Shaping a nanobody against a RelE/StbE family toxin

The target is a RelE/StbE family mRNA interferase toxin from a type II toxin-antitoxin system of Candidatus Collierbacteria. Its binding site combines the N-terminal strand with neighbouring helices, offering backbone hydrogen bonds, hydrophobic side chains and several charges.

Target sequence: MKITLSSKAERQYKSLGKAVQIITTKRIRDLGNGERIQEKKLSGYKDIFRTRVGDYRLVYKKTSTEVFIVLIGHRREIYRLLKDLF

Starting nanobody: DVQLVESGGGLVQPGGSLRLSCAASGRTSSTNAYGWFRQAPGKAREFVVAITSSGITKDAVSLEGRFTISRDNAKNTVYLQINSLRPEDTAVYYCASSRITSRGLLGREGIYDYWGQGTLVTVSS

All structures and outcomes here are computed, from assessment of predicted interfaces, and none is measured. Residues are numbered sequentially along each chain, without an antibody numbering scheme.

The starting nanobody engages mainly through CDR3. Its Arg99 and Thr101 pair with the backbone of target Ile3, while Ile100 rests against target Ile3 and Ile28. Further along, Leu105 lies against target Glu10, Tyr13 and Lys14, and Asp113 forms a salt bridge with target Arg29. Each round mutates the running best nanobody and is compared with it. Only beneficial sets of mutations are carried forward.

1. Ser30Gly in CDR1, with Leu105Val and Ile111Tyr in CDR3, is predicted to be deleterious. Valine is shorter than leucine and may reach target Tyr13 and Lys14 less well, while tyrosine adds bulk where the binder backbone bonds to target Arg29. The variant has no reliable pose, so its new contacts are unknown.

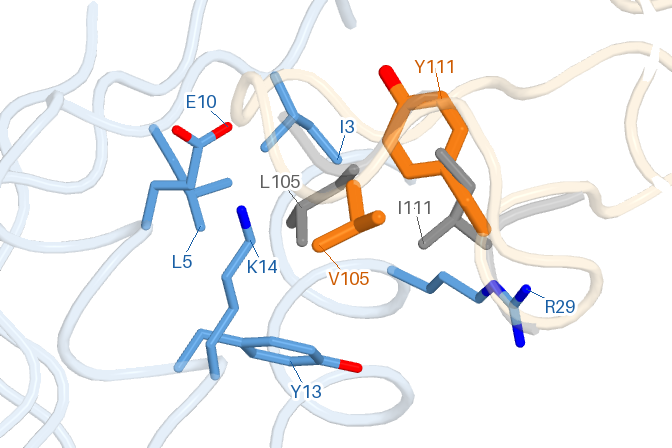
Leu105Val and Ile111Tyr are laid onto the earlier pose, with old side chains gray, new ones orange and target residues, including Tyr13, Lys14 and Arg29, blue. These views use one predicted model apiece and draw its polar contacts as dashes; the text follows the consensus of the predictions, so the two can differ.

2. The prediction for Ser102Leu, Ile111Val and Asp113Phe is deleterious. Leucine cannot reproduce the serine's hydrogen bond to target Glu10, nor phenylalanine the salt bridge to target Arg29. With the complex uncertain, it is unclear whether either loss is responsible.

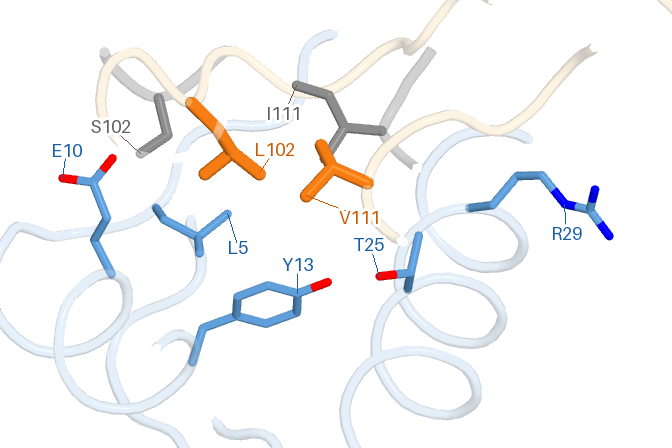
Ser102Leu and Ile111Val appear with target Leu5, Glu10, Tyr13 and Arg29.

3. Leu105Glu, Gly110Trp and Ile111Tyr together are predicted to be deleterious. No dependable pose emerges, but glutamate would put a negative charge beside target Glu10, where leucine supplies nonpolar packing. The two aromatic rings may also disturb the backbone segment that bonds to target Arg29.

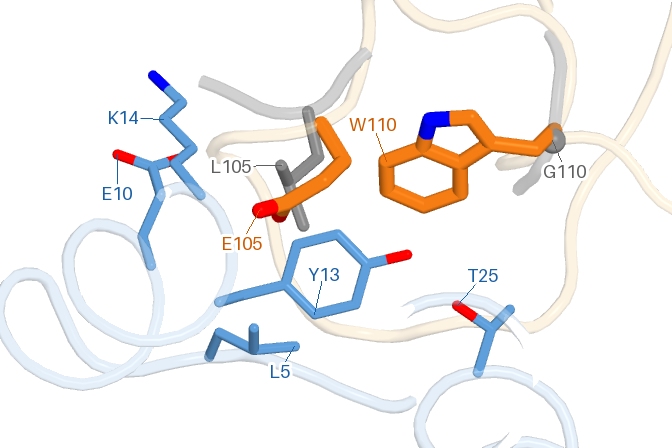
Leu105Glu and Gly110Trp are laid onto the earlier pose beside target Glu10, Tyr13 and Thr25.

4. Pairing Ser98Asn with Asp113Trp is predicted to be deleterious. Binder Ser98 has no consistent target contact, while position 113 gives up its charge pairing with target Arg29. The variant cannot be placed confidently, and the old contacts do not settle which mutation is at fault.

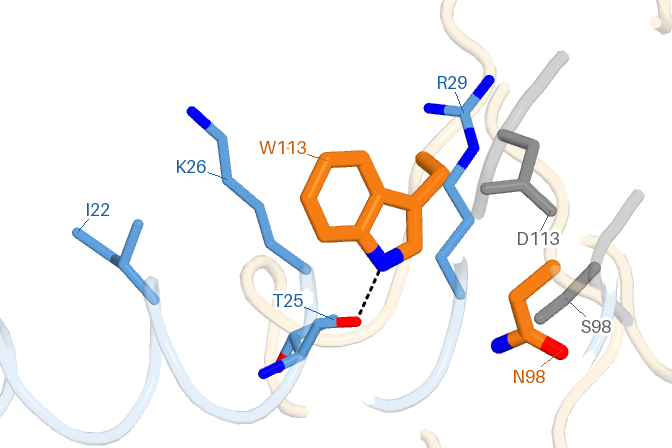
Asp113Trp and Ser98Asn are shown with target Ile22, Thr25, Lys26 and Arg29.

5. For Thr101Asp with Gly110Ile, the predicted effect is deleterious. Both original residues hydrogen-bond through their backbones, to target Ile3 and Arg29 respectively. Such bonds can in principle survive a change of side chain, so without a trustworthy pose the result remains unexplained.

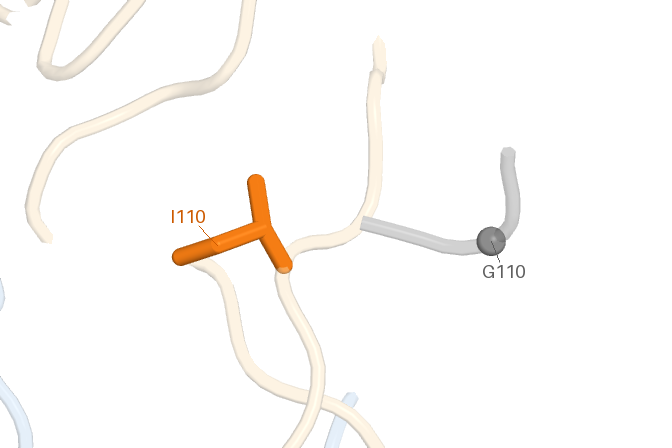
Gly110Ile is laid onto the earlier pose, with no target residue near enough to draw.

6. Ser30Arg, Ser53Asp and Asp113Gln, one in each CDR, are predicted to be deleterious. The two serines only graze target Met1 and Lys2. Glutamine removes the charge facing target Arg29 while adding little packing surface, a possible cost that the uncertain structure cannot confirm.

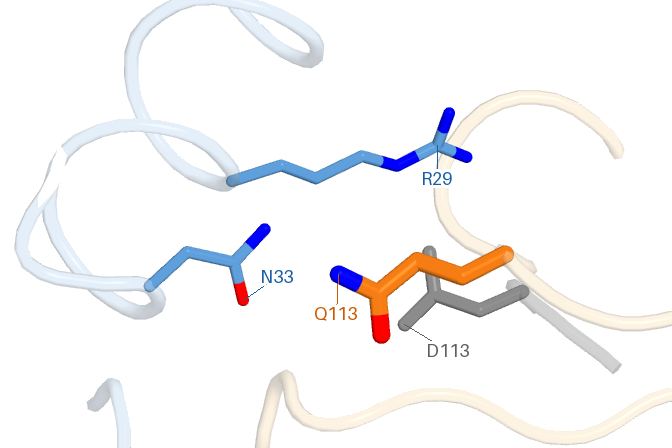
Asp113Gln is shown near target Arg29 and Asn33.

7. Combining Ile100Val, Gly104Ala and Ile111Glu is predicted to be deleterious. Valine trims the hydrophobic contact with target Ile3 and Ile28, and alanine may restrict a glycine whose backbone bonds to target Glu10. Both ideas rest on the old contacts, since the new arrangement is unresolved.

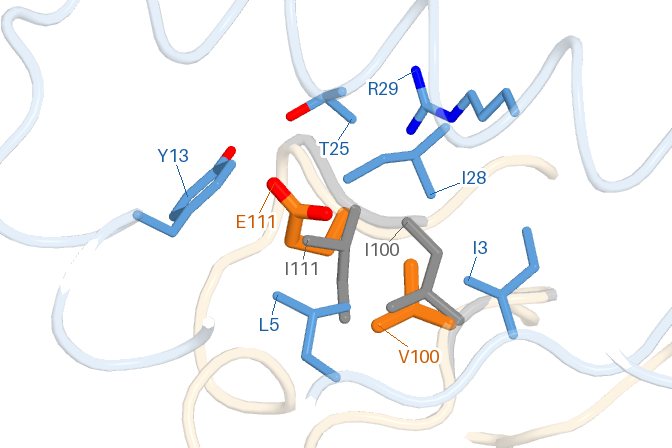
Ile100Val and Ile111Glu are laid onto the earlier pose near target Ile3, Tyr13, Ile28 and Arg29.

8. Gly104Glu with Gly110Trp also gives a deleterious prediction. The glycines make backbone hydrogen bonds to target Glu10 and Arg29 respectively. Glutamate at 104 could both strain the loop and repel target Glu10, although no reliable model shows this.

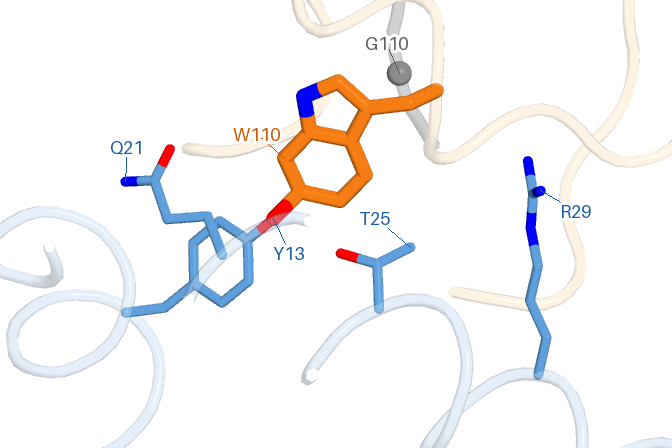
Gly110Trp appears with target Tyr13, Gln21, Thr25 and Arg29.

9. Arg99Gln, Thr101Asp and Arg103Phe are predicted to be beneficial, and the variant becomes the running best. Gln99 removes a positive charge near target Arg29, keeps a hydrogen bond to target Asn33 and adds bonds to the backbones of target Met1 and Gly32. Asp101 preserves its backbone pairing with target Ile3 and trades packing against target Thr4 for a salt bridge with target Lys2. Position 103 only brushes target Glu10, before and after. Better charge matching plausibly explains the gain, though Thr101Asp also belongs to the deleterious pair of round 5.

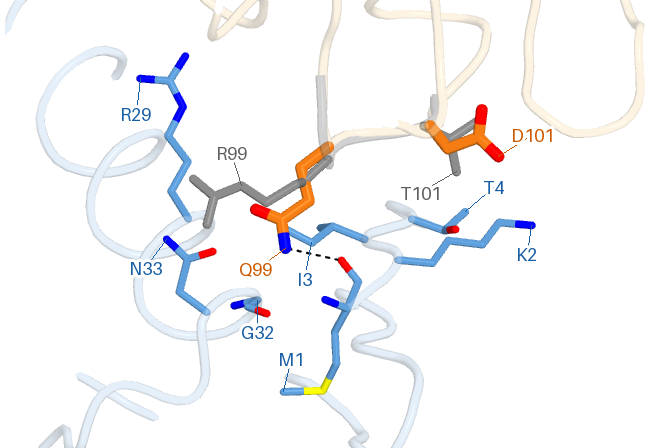
Arg99Gln and Thr101Asp are shown with target Met1, Lys2, Ile3, Arg29, Gly32 and Asn33.

10. Ser53Thr, Ser102Arg and Gly104Phe are predicted to be strongly deleterious. In the running best, Ser102 hydrogen-bonds to the backbone of target Leu5, and the Gly104 backbone bonds to target Glu10 and Lys14. Large side chains probably crowd this close approach, and no convincing pose is found.

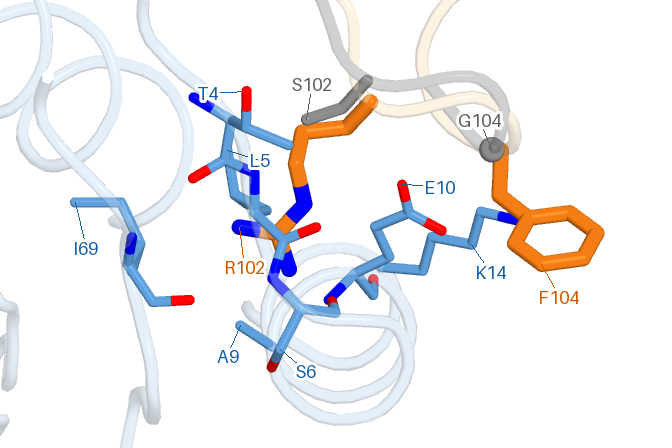
Gly104Phe and Ser102Arg are laid onto the earlier pose by target Leu5, Glu10 and Lys14.

11. Ser98Asn and Arg108Asn have a deleterious predicted effect. Arg108 lies against target Lys14, whereas the shorter asparagine only skims target Tyr13, Lys14 and Gln21. Position 98 still makes no lasting contact. Binder Ser102 gains a hydrogen bond to target Glu10, but Asn32 loses its packing with target Lys2 and Gln99 its bonds to target Met1 and Gly32, suggesting a wider shift of the interface.

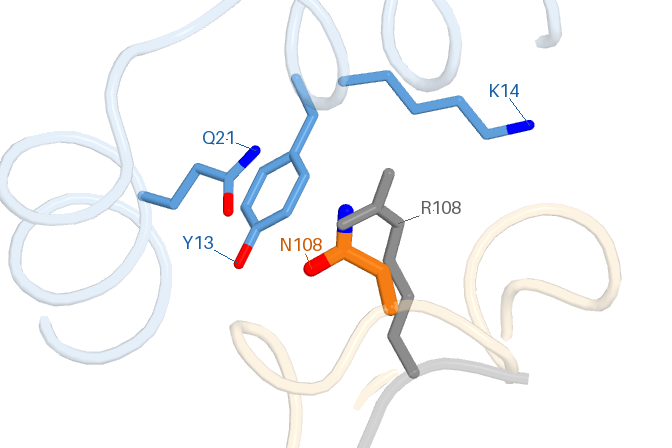
Arg108Asn is shown beside target Tyr13, Lys14 and Gln21.

12. The prediction for Asn32Gly with Ser102Arg is strongly deleterious. Glycine removes a CDR1 side chain that touches target Lys2, and arginine again replaces the small hydroxyl partner of target Leu5. The pose is uncertain, but the parallel with round 10 suggests limited room at 102.

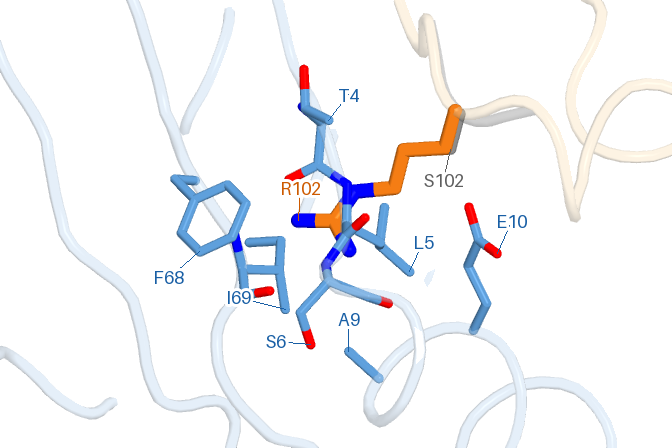
Ser102Arg is laid onto the earlier pose among target Thr4, Leu5, Ser6 and Glu10.

13. Ala33Ser, Gly110Ile and Asp113Trp are predicted to be beneficial and enter the running best. Position 110 exchanges a backbone bond to target Arg29 for packing against target Gln21, Ile22 and Thr25. Trp113 gives up the salt bridge and lies against target Thr25 and Arg29. Position 33, in CDR1, has no consistent contact in either form. Binder Thr31 replaces Asn32 against target Lys2, while the bonds from Gln99 to target Asn33 and from Gly104 to target Glu10 disappear. Added packing on the helix seems to outweigh these polar losses. Context matters, however, since Asp113Trp and Gly110Ile appear separately in the deleterious rounds 4 and 5.

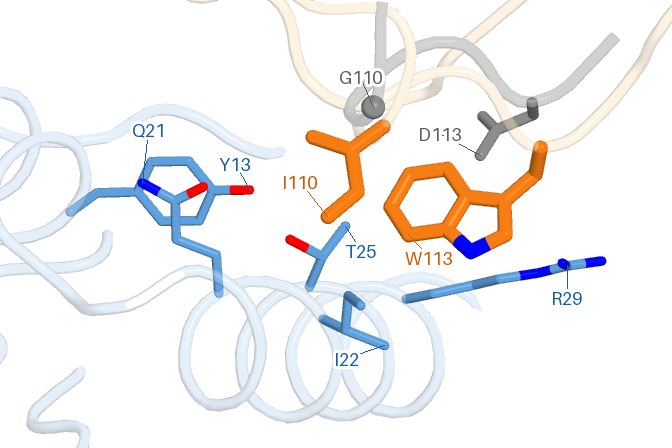
Gly110Ile and Asp113Trp appear with target Gln21, Ile22, Thr25 and Arg29.

14. Together, Ile100Val, Ser102Pro and Ile111Phe are predicted to be strongly deleterious. Proline lacks the hydroxyl that bonds to target Leu5 and constrains the backbone, while valine offers less surface to target Ile3 and Ile28. Ile111 makes only marginal contact with target Tyr13 and Thr25. No reliable pose separates these effects.

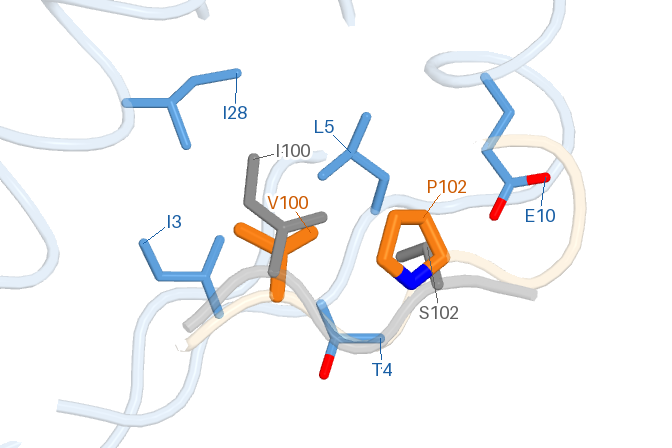
Ile100Val and Ser102Pro are shown with target Ile3, Leu5, Glu10 and Ile28.

15. Arg27Phe with Ser102Asp gives a strongly deleterious prediction. Arg27, in CDR1, hardly reaches target Asn33, which makes position 102 the likelier cause, although the new geometry is unknown. A charged aspartate cannot donate serine's hydrogen bond and would sit next to target Glu10.

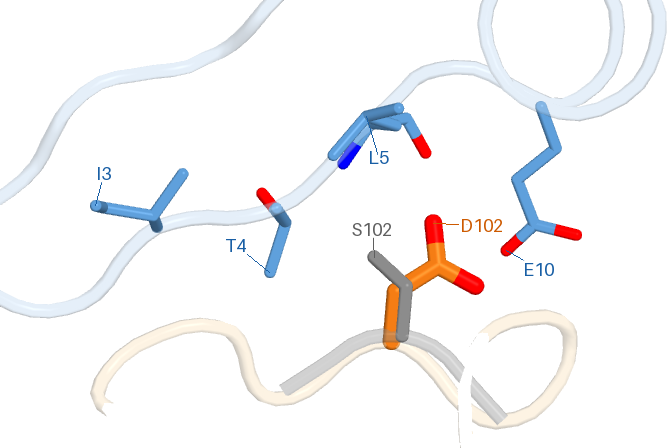
Ser102Asp is laid onto the earlier pose near target Thr4, Leu5 and Glu10.

16. For Leu105Phe, Arg108Ser and Ile111Phe, the predicted effect is strongly deleterious. Leu105 fits against target Leu5, Tyr13 and Lys14, while the other two residues make only glancing contacts. A rigid ring may fit poorly at 105, but the variant yields no dependable complex to inspect.

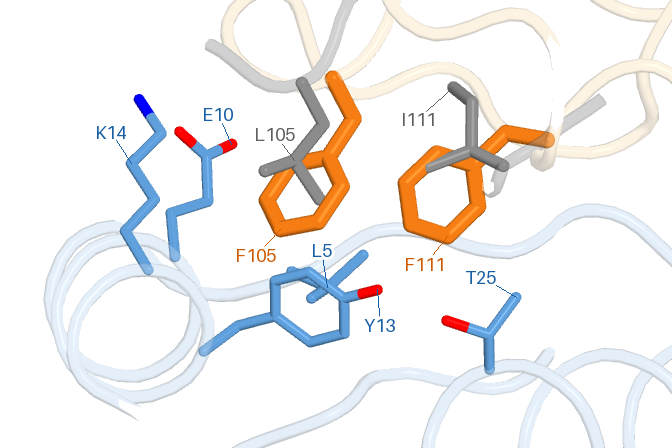
Leu105Phe and Ile111Phe appear with target Leu5, Tyr13, Lys14 and Thr25.

17. Leu105Ile and Tyr114Arg are predicted to be beneficial and are carried forward. Ile105 retains leucine's contacts with target Leu5, Tyr13 and Lys14. Neighbouring Gly104 regains its bond to target Glu10, while Ile110 loses contact with target Ile22. Arg114 replaces a scarcely engaged tyrosine and brings a like charge near target Arg29, normally a cost. A subtle adjustment of the loop may help, but the contacts explain the gain only partly.

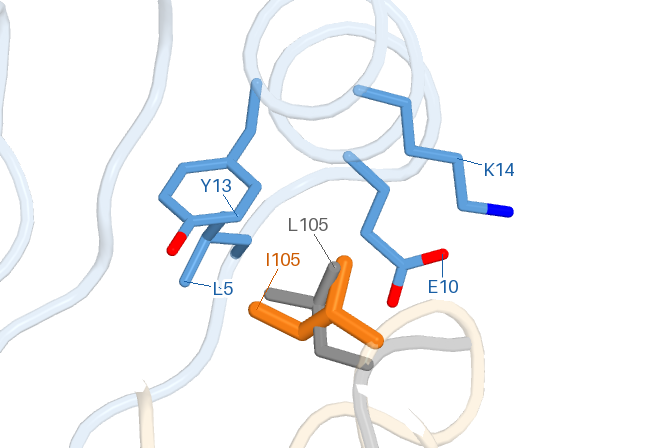
Leu105Ile is shown with target Leu5, Glu10, Tyr13 and Lys14.

18. Ile105Tyr with Ile111Thr is predicted to be strongly deleterious. As in round 16, an aromatic ring replaces the aliphatic side chain against target Leu5, Tyr13 and Lys14, and may be too bulky. Threonine also makes position 111 more polar. The variant cannot be positioned with confidence.

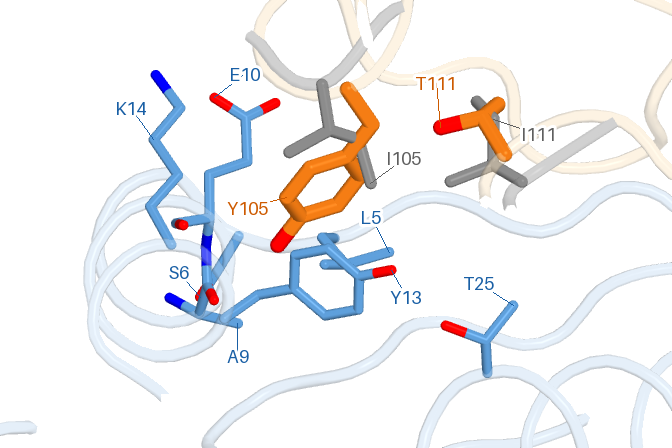
Ile105Tyr and Ile111Thr are laid onto the earlier pose near target Leu5, Tyr13, Lys14 and Thr25.

The best design overall comes from round 17 and carries Ala33Ser, Arg99Gln, Thr101Asp, Arg103Phe, Leu105Ile, Gly110Ile, Asp113Trp and Tyr114Arg. Together these are predicted to be strongly beneficial relative to the start, with moderate confidence in the modelled interface.

Final nanobody: DVQLVESGGGLVQPGGSLRLSCAASGRTSSTNSYGWFRQAPGKAREFVVAITSSGITKDAVSLEGRFTISRDNAKNTVYLQINSLRPEDTAVYYCASSQIDSFGILGREIIYWRWGQGTLVTVSS

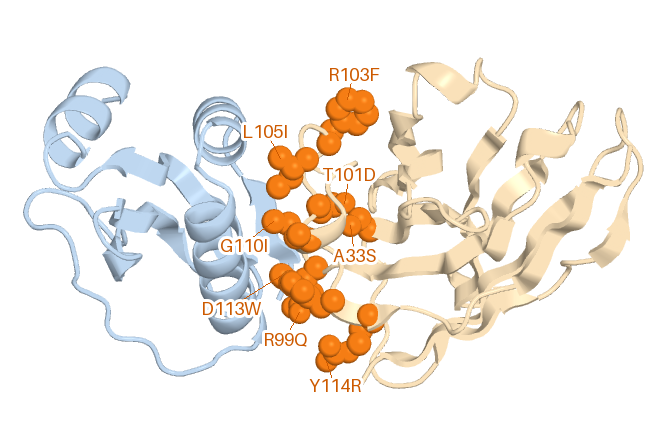
The final complex shows the target in pale blue and the binder in pale orange, with mutated side chains as orange spheres.

Because every round changes several residues, preferences at single positions remain inferences. Along the target's N-terminal strand, the predictions favor a CDR3 that pairs with the backbone, with a neutral hydrogen-bonding side chain at 99, isoleucine at 100 and an acidic residue at 101 facing target Lys2. Near target Glu10 they favor the small Ser102 and Gly104, followed by leucine or isoleucine at 105. Against the helix bearing target Gln21 and Arg29, they favor hydrophobic packing from Ile110 and Trp113 in combination. They disfavor bulky or acidic residues at 102 and 104, proline at 102, valine at 100, and aromatic, acidic or shorter side chains at 105. They also favor retaining Ile111, since every set that replaces it is predicted to be deleterious.